Design review: a minibinder for a Flavobacterium YwqK family antitoxin

The target is a YwqK family antitoxin from a Flavobacterium toxin-antitoxin system. Its site consists largely of strands and loops, where tyrosines and aliphatic side chains lie among lysines and arginines. All structures and outcomes here are computed predictions, not laboratory measurements.

Target sequence: MKKLALFFFLLLSALMIGKNRYTVSTDTIWYDCDYKVTTKENAAIYKIRPYIIKDRYIHVYYNKFTHKNSLISYSLDLYDSKLEGKRTYYYDNGNVNYVVHYKNNVKEGPYIEYYDDAKIYQQGEFRQDKKEGAFIFKKKDGSVFGKEYWTNGVKTSKPTKVKPLTNKSIANR

Starting binder, 71 residues: DDDDDDGDTPERKKLKKMRRRILQIIMFLAMIIMAVGDNADDDVEEDLKKLMKDAMKFIKAFMKVSKKLAQ

Folding the sequences together gives this model.
Amino acid sequence: MKKLALFFFLLLSALMIGKNRYTVSTDTIWYDCDYKVTTKENAAIYKIRPYIIKDRYIHVYYNKFTHKNSLISYSLDLYDSKLEGKRTYYYDNGNVNYVVHYKNNVKEGPYIEYYDDAKIYQQGEFRQDKKEGAFIFKKKDGSVFGKEYWTNGVKTSKPTKVKPLTNKSIANR
Amino acid sequence: DDDDDDGDTPERKKLKKMRRRILQIIMFLAMIIMAVGDNADDDVEEDLKKLMKDAMKFIKAFMKVSKKLAQ
Repeated sequence: MKKLALFFFLLLSALMIGKNRYTVSTDTIWYDCDYKVTTKENAAIYKIRPYIIKDRYIHVYYNKFTHKNSLISYSLDLYDSKLEGKRTYYYDNGNVNYVVHYKNNVKEGPYIEYYDDAKIYQQGEFRQDKKEGAFIFKKKDGSVFGKEYWTNGVKTSKPTKVKPLTNKSIANR
Repeated sequence: DDDDDDGDTPERKKLKKMRRRILQIIMFLAMIIMAVGDNADDDVEEDLKKLMKDAMKFIKAFMKVSKKLAQ
């Protein structure tokens, strides 16, 4: 482990110091701030070719100027168009902005969104691209300041606790 | 020991090309491992383990080819 870690560190150092054409210039795709393909000169974001893990591709997008993560995405295809798994967007400072989960190219599972200081802003769940269940909103101190409840993508009210009125009572009121 | 001149045999040129390609893959994996490591929680832990295992495989291949070139 120590020899491997040292070797790995030395390779990373060569990457950072020497502008090694082996790692930056090969298979680089350039994107504007909307993740549309563009020229290197006009780009704000870049990606190196995706890497396959088991039966999914990992796409790592970087900020052109800071080299910090911009987006990490999992897909079933080479083009990041058939989403499957975790998709993490980042702030320019390198902190996580939000995390969305996909299954068969639709939002499915946990959703977590952060302030730019890594504190949770909101969290909830998607089912079939639609919000489902509670969405909890937090201040930076962690206190809850809002709640939404969703059923099949439609915001709903909580049921009341009051006893149902009879038709006769409703008519007199 | 990476003398890329005209005196190399075809076999030695092939080994040097293979070593360069393996090094490119190692460096690419290092960038991916760093990115996934920043996102390390329970749902990416197995992905990180797989990436590290793959990196070890290519590092071992790099050393094997380098040993043949030192002969």

Two binder helices and the loop between them form the starting interface. Each mutant is made from the best design so far and compared with it.

1. A35N changes binder Ala35, in helix 1, which rests against target Val60. Predicted affinity is lower, and the swap is dropped. The mutant cannot be placed reliably on the target; asparagine may be too large for this spot.

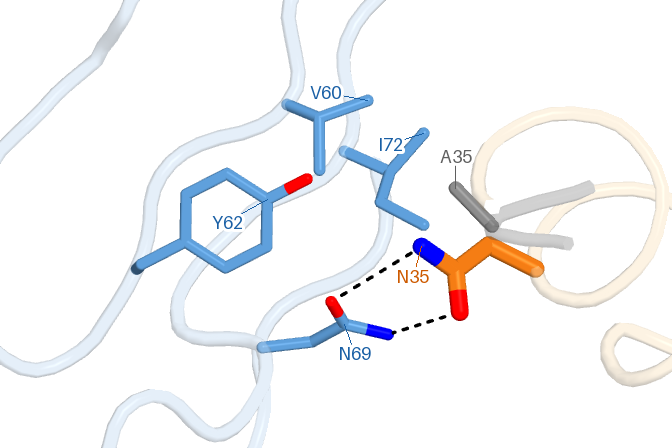
A35N near target Val60, Tyr62, Asn69 and Ile72, with the old side chain gray, the new one orange and target residues blue. Each close-up shows one of several predicted models, with close polar atoms joined by dashes; the text goes by what most predictions agree on, which may be fewer bonds.

2. A30Q replaces binder Ala30, which meets target Phe8 and Leu12 from helix 1. Predicted affinity is about the same, so alanine stays. Glutamine contacts target Phe9 in a shifted pose, perhaps trading one modest contact for another.

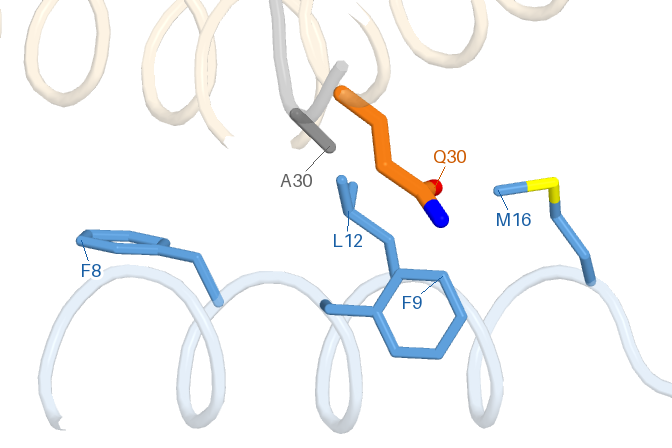
A30Q with target Phe8, Phe9, Leu12 and Met16.

3. Q24M alters binder Gln24, in helix 1, which lies against target Tyr22. There is no clear predicted gain or loss, and glutamine stays. The mutant's placement is uncertain, so contacts cannot explain the result.

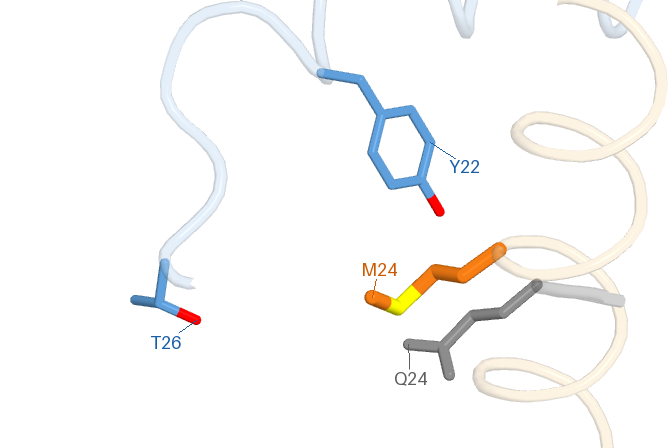
Q24M beside target Tyr22 and Thr26.

4. E46K reverses the charge of binder Glu46, a helix 2 residue without a lasting target contact. The result is a predicted loss, and the swap is discarded. No dependable pose emerges, though added positive charge plausibly suits this basic site poorly.

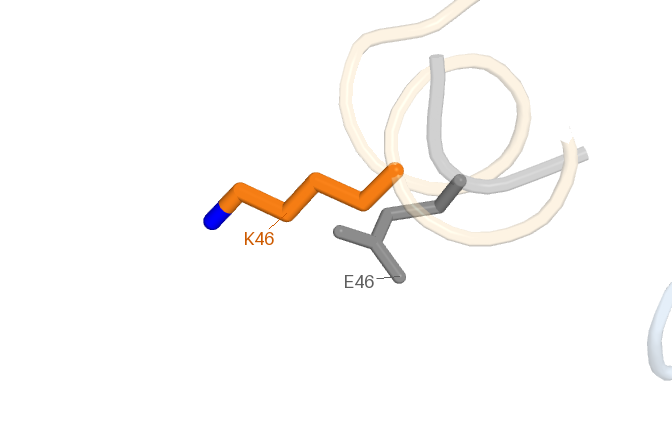
E46K, with no target residue near enough to draw.

5. M31F changes binder Met31, in helix 1, which sits against target Ile48 and Tyr62 and makes a backbone hydrogen bond to the latter. Predicted affinity is lower, so methionine remains. The mutant's pose is unresolved; a rigid ring may not fit where a flexible chain does.

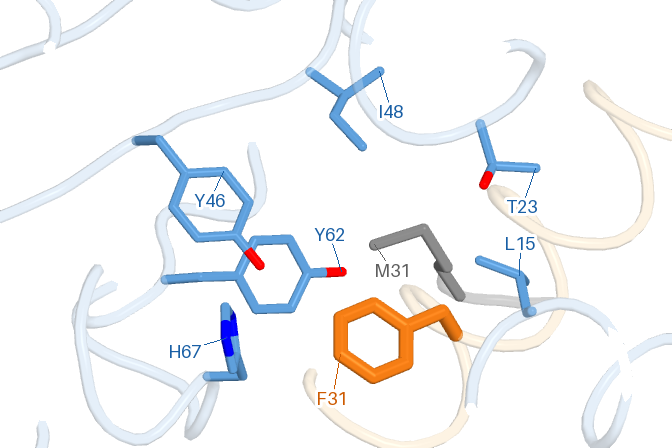
M31F laid onto the earlier pose, among target residues including Ile48, Tyr62 and His67.

6. D47P replaces binder Asp47, in helix 2, which contacts target Ile53, hydrogen-bonds to target Tyr74 and forms a salt bridge with target Arg56. A predicted loss follows, and aspartate stays. The complex is not modelled with confidence. Proline removes the carboxylate and probably also disturbs the helix.

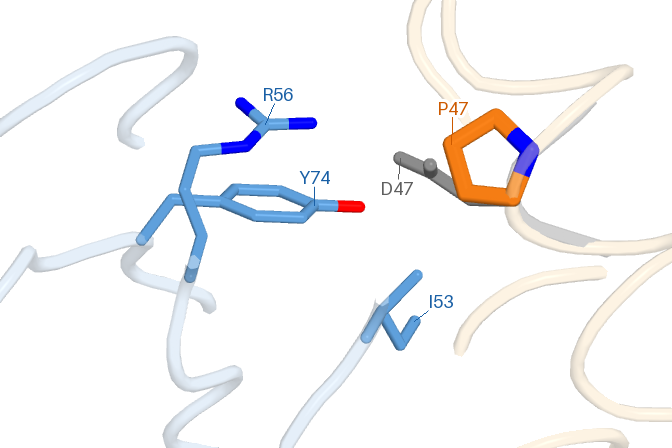
D47P laid onto the earlier pose, with target Ile53, Arg56 and Tyr74.

7. M27V and F28R come together in helix 1. Binder Met27 touches target Leu15 and Asn20, and binder Phe28 touches target Ile48, Arg49 and Tyr51. Predicted affinity is much higher, and both swaps are carried forward. In a shifted pose, the valine meets target Ile17, and the arginine lies against target Arg49 despite their like charges. Binder Ile32 gains contact with target Ile48, and binder Asn39 with target Val96. Better overall seating may explain the gain, but neither swap can be credited alone.

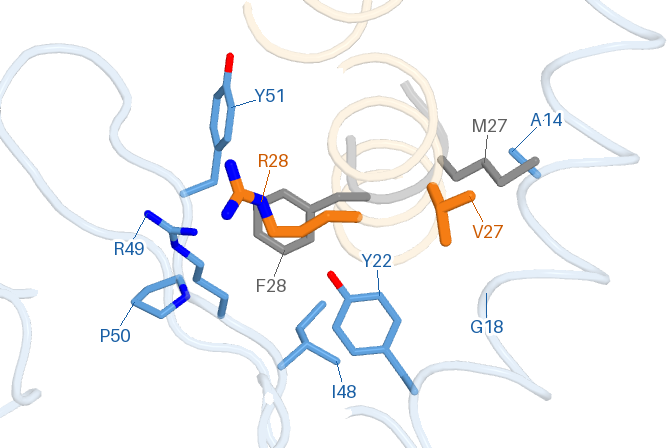
M27V and F28R with target residues including Tyr22, Ile48, Arg49 and Tyr51.

8. L29Y and I59V change binder Leu29, which leans on target Tyr51 from helix 1, and binder Ile59, in helix 2, which has no regular target partner. The predicted loss is large, and neither is kept. No reliable pose is found. Tyrosine might crowd the interface, or valine might weaken the binder's fold; the effects cannot be separated.

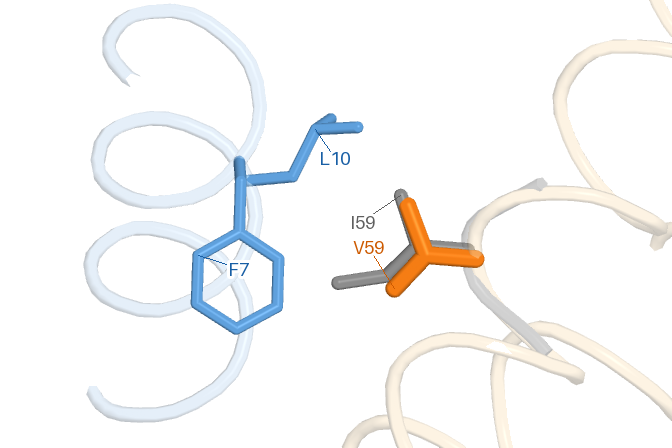
I59V laid onto the earlier pose, with target Phe7 and Leu10.

9. D43E lengthens binder Asp43, in helix 2, which hydrogen-bonds to target His101. This brings a predicted gain and becomes the best design so far. Glutamate keeps the bond and also rests against target Lys86 and His101, probably because its extra methylene gives it more reach.

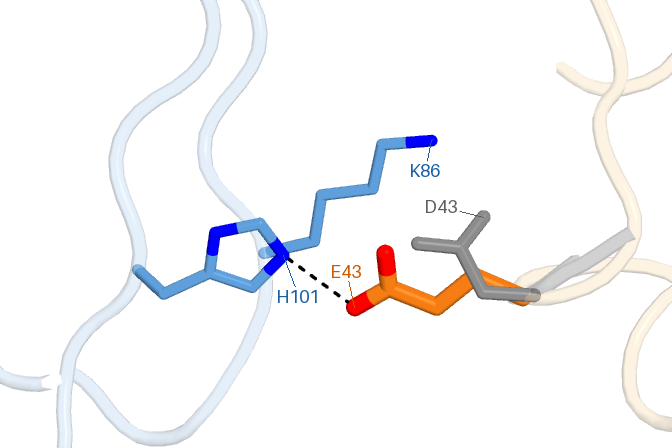
D43E with target Lys86 and His101.

10. V27A and A35S both alter helix 1. Binder Val27 now lacks a consistent contact, while binder Ala35 touches target Val60 and Tyr62 and makes a backbone hydrogen bond to target Asn69. Predicted affinity holds level, and neither swap is adopted. The new alanine meets target Ala14, and serine adds hydrogen bonds to target Tyr62 and Asn69. Binder Leu23, Ile26 and Met31 pick up target Ile17, Ala14 and Tyr22, respectively. Alongside A35N, this suggests that position 35 favors small residues, though the paired swap clouds the comparison.

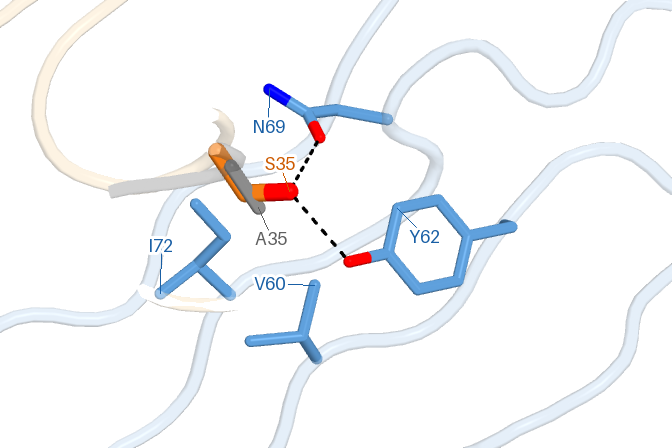
A35S with target Val60, Tyr62, Asn69 and Ile72.

11. R20H replaces binder Arg20, in helix 1, which makes no persistent target contact. Predicted affinity is essentially unchanged, and arginine stays. The pose shifts, but histidine finds no partner either, suggesting that this position contributes little.

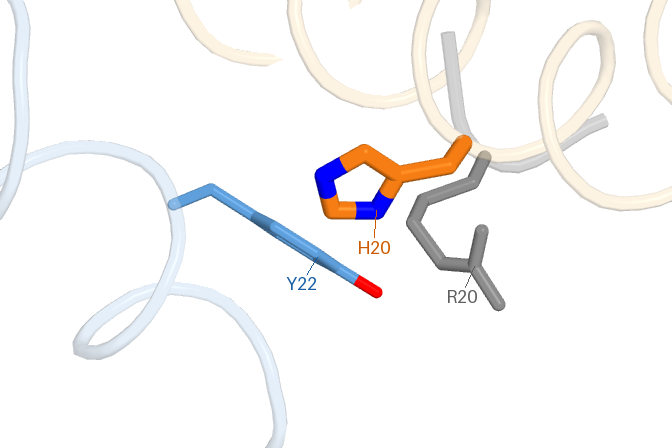
R20H near target Tyr22.

12. D47F changes binder Asp47, which now touches target Ile53 and Tyr74 and hydrogen-bonds to the tyrosine. Predicted affinity is much lower, and the swap is rejected. The mutant has no trustworthy placement. Phenylalanine, like proline, cannot make aspartate's hydrogen bond, a plausible shared cause, and its bulk may add crowding.

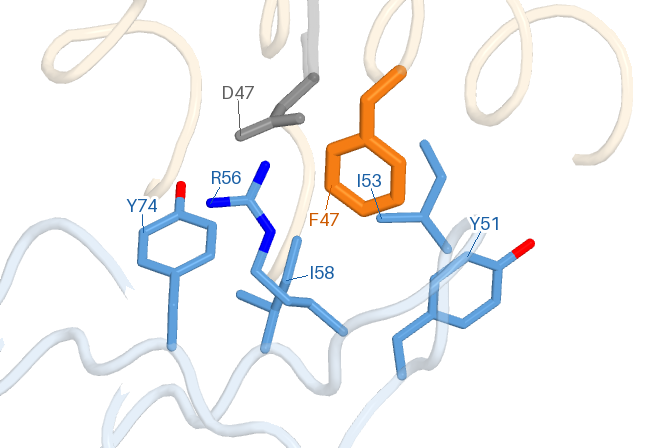
D47F among target Tyr51, Ile53, Arg56, Ile58 and Tyr74.

13. V36S alters binder Val36, in helix 1, which only grazes target Ile58 and Ile72. A large predicted loss results, so valine remains. The new pose is uncertain, and such light contacts hardly explain the size of the loss. Valine may shelter a nonpolar patch or support the end of its helix.

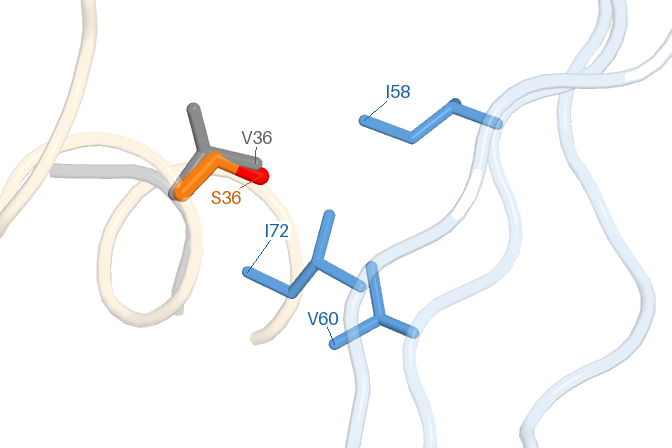
V36S with target Ile58, Val60 and Ile72.

14. I33M changes binder Ile33, in helix 1, currently without a stable target contact. Predicted affinity is similar, and isoleucine stays. Methionine just brushes target Leu11, apparently too lightly to matter.

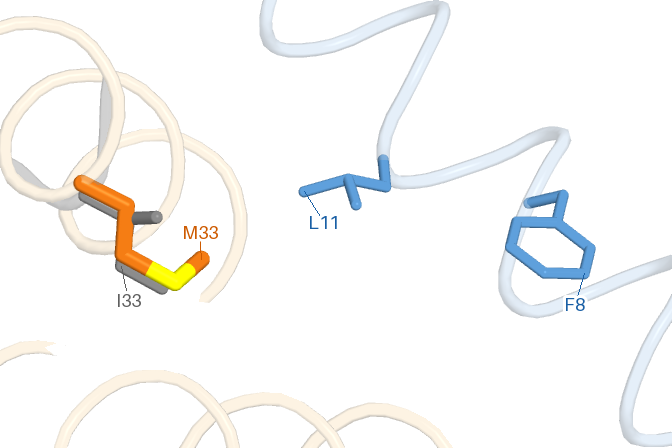
I33M near target Phe8 and Leu11.

15. D2Q neutralizes binder Asp2, in the N-terminal loop, which has no settled partner on the target. With no real change in predicted affinity, the swap is left out. Glutamine is equally unengaged, which probably accounts for the result.

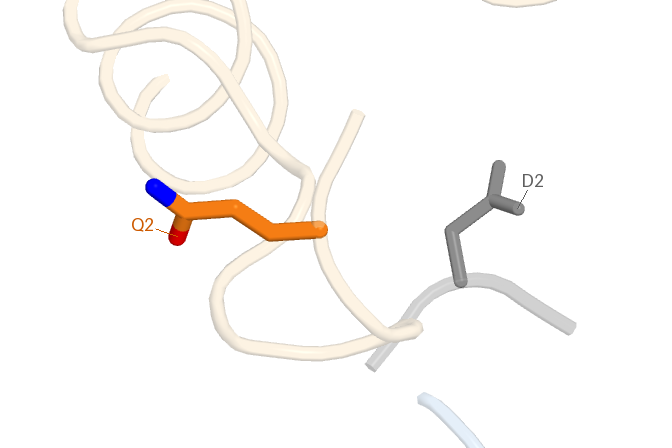
D2Q, with the old binder laid onto the new pose and no target residue close enough to show.

16. V44D replaces binder Val44, in helix 2, which makes glancing contact with target Tyr74 and Lys86. Predicted affinity is higher, and the swap joins the best design so far. Aspartate forms a salt bridge with target Lys86, likely a better use of this position than marginal nonpolar contact.

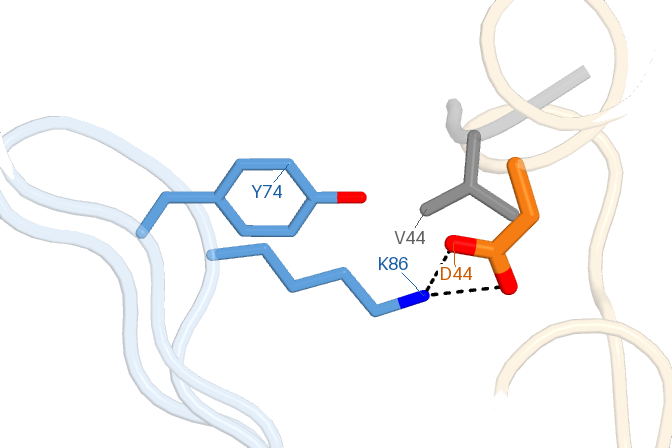
V44D beside target Tyr74 and Lys86.

17. L23M and R28Q alter helix 1, where binder Leu23 skims target Tyr22 and binder Arg28 lies against target Arg49. Predicted affinity is about the same, and neither is kept. Methionine has no lasting contact, while glutamine hydrogen-bonds to the backbone of target Arg49 and Pro50 and touches target Tyr51. The pose shifts and brings binder Arg21 near target Arg49, so one repulsion may simply replace another.

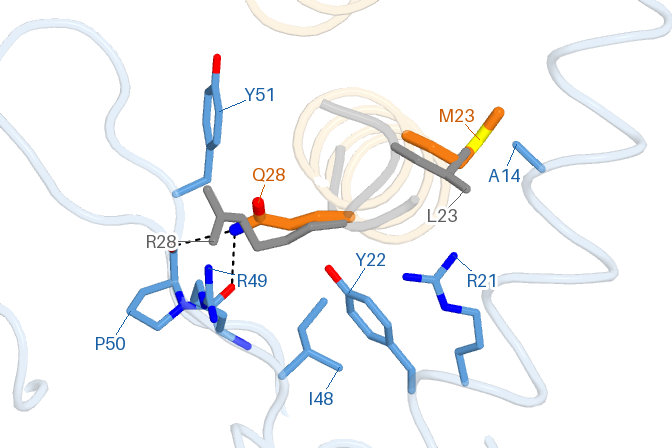
L23M and R28Q with target residues including Tyr22, Arg49, Pro50 and Tyr51.

18. Q24E adds a charge at binder Gln24, which by now has no regular target contact. Neither a predicted gain nor a loss emerges, and glutamine stays. Glutamate touches target Val24, and binder Arg28 gains a hydrogen bond to the backbone of target Pro50. Together with Q24M, this suggests a tolerant position.

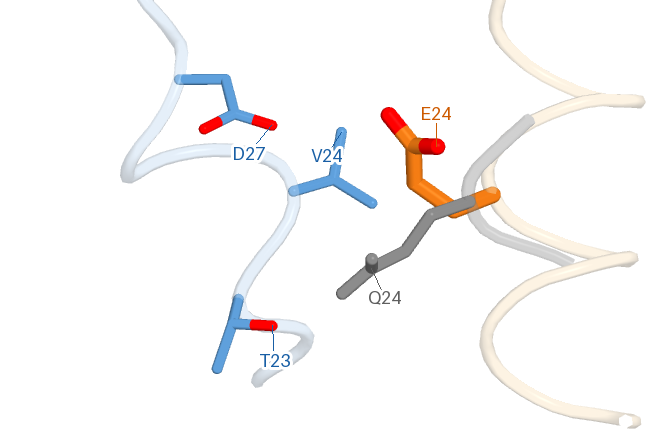
Q24E with target Thr23, Val24 and Asp27.

The best design overall is mutant 16, which carries M27V, F28R, D43E and V44D. Its predicted affinity is much higher than the starting binder's, and its interface is modelled with confidence.

Final sequence: DDDDDDGDTPERKKLKKMRRRILQIIVRLAMIIMAVGDNADDEDEEDLKKLMKDAMKFIKAFMKVSKKLAQ

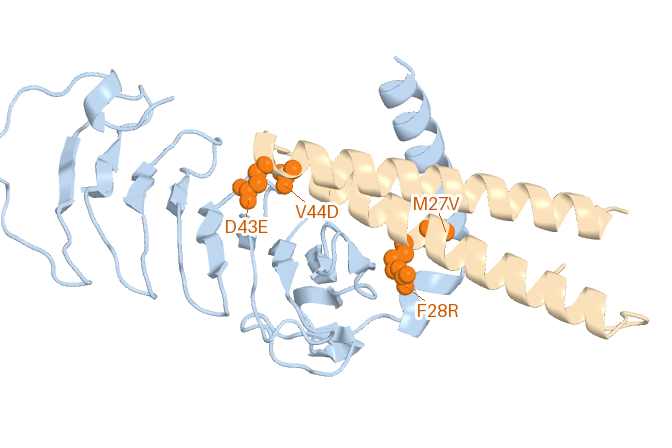
The final complex, with the target pale blue, the binder pale orange and the side chains that differ from the start as orange spheres.

The predictions favor a binder with a closely fitted nonpolar face on helix 1. Binder Leu29, Met31, Ile32 and Ala35 together cover target Ile48, Tyr51, Ile58, Val60 and Tyr62. Position 31 prefers methionine to phenylalanine, position 35 appears to need a small side chain, and position 36 strongly prefers valine to serine. Binder Val27 and Arg28 are favored as a pair over methionine and phenylalanine, although each can be replaced in a double mutant with little predicted change.

On helix 2 and the preceding loop, the predictions favor acidic side chains. Binder Asp41 and Asp44 form salt bridges with target Lys86, and binder Glu46 forms one with target Lys54 in the final model. Binder Glu43, Asp47 and Asp54 hydrogen-bond to target His101, Tyr74 and Tyr51, respectively, while binder Lys50 and Leu51 cover target Ile53.

The swaps tried at binder positions 2, 20, 24, 30 and 33 make little predicted difference. The predictions argue against phenylalanine at 31, asparagine at 35, serine at 36, lysine at 46, proline or phenylalanine at 47, and L29Y combined with I59V.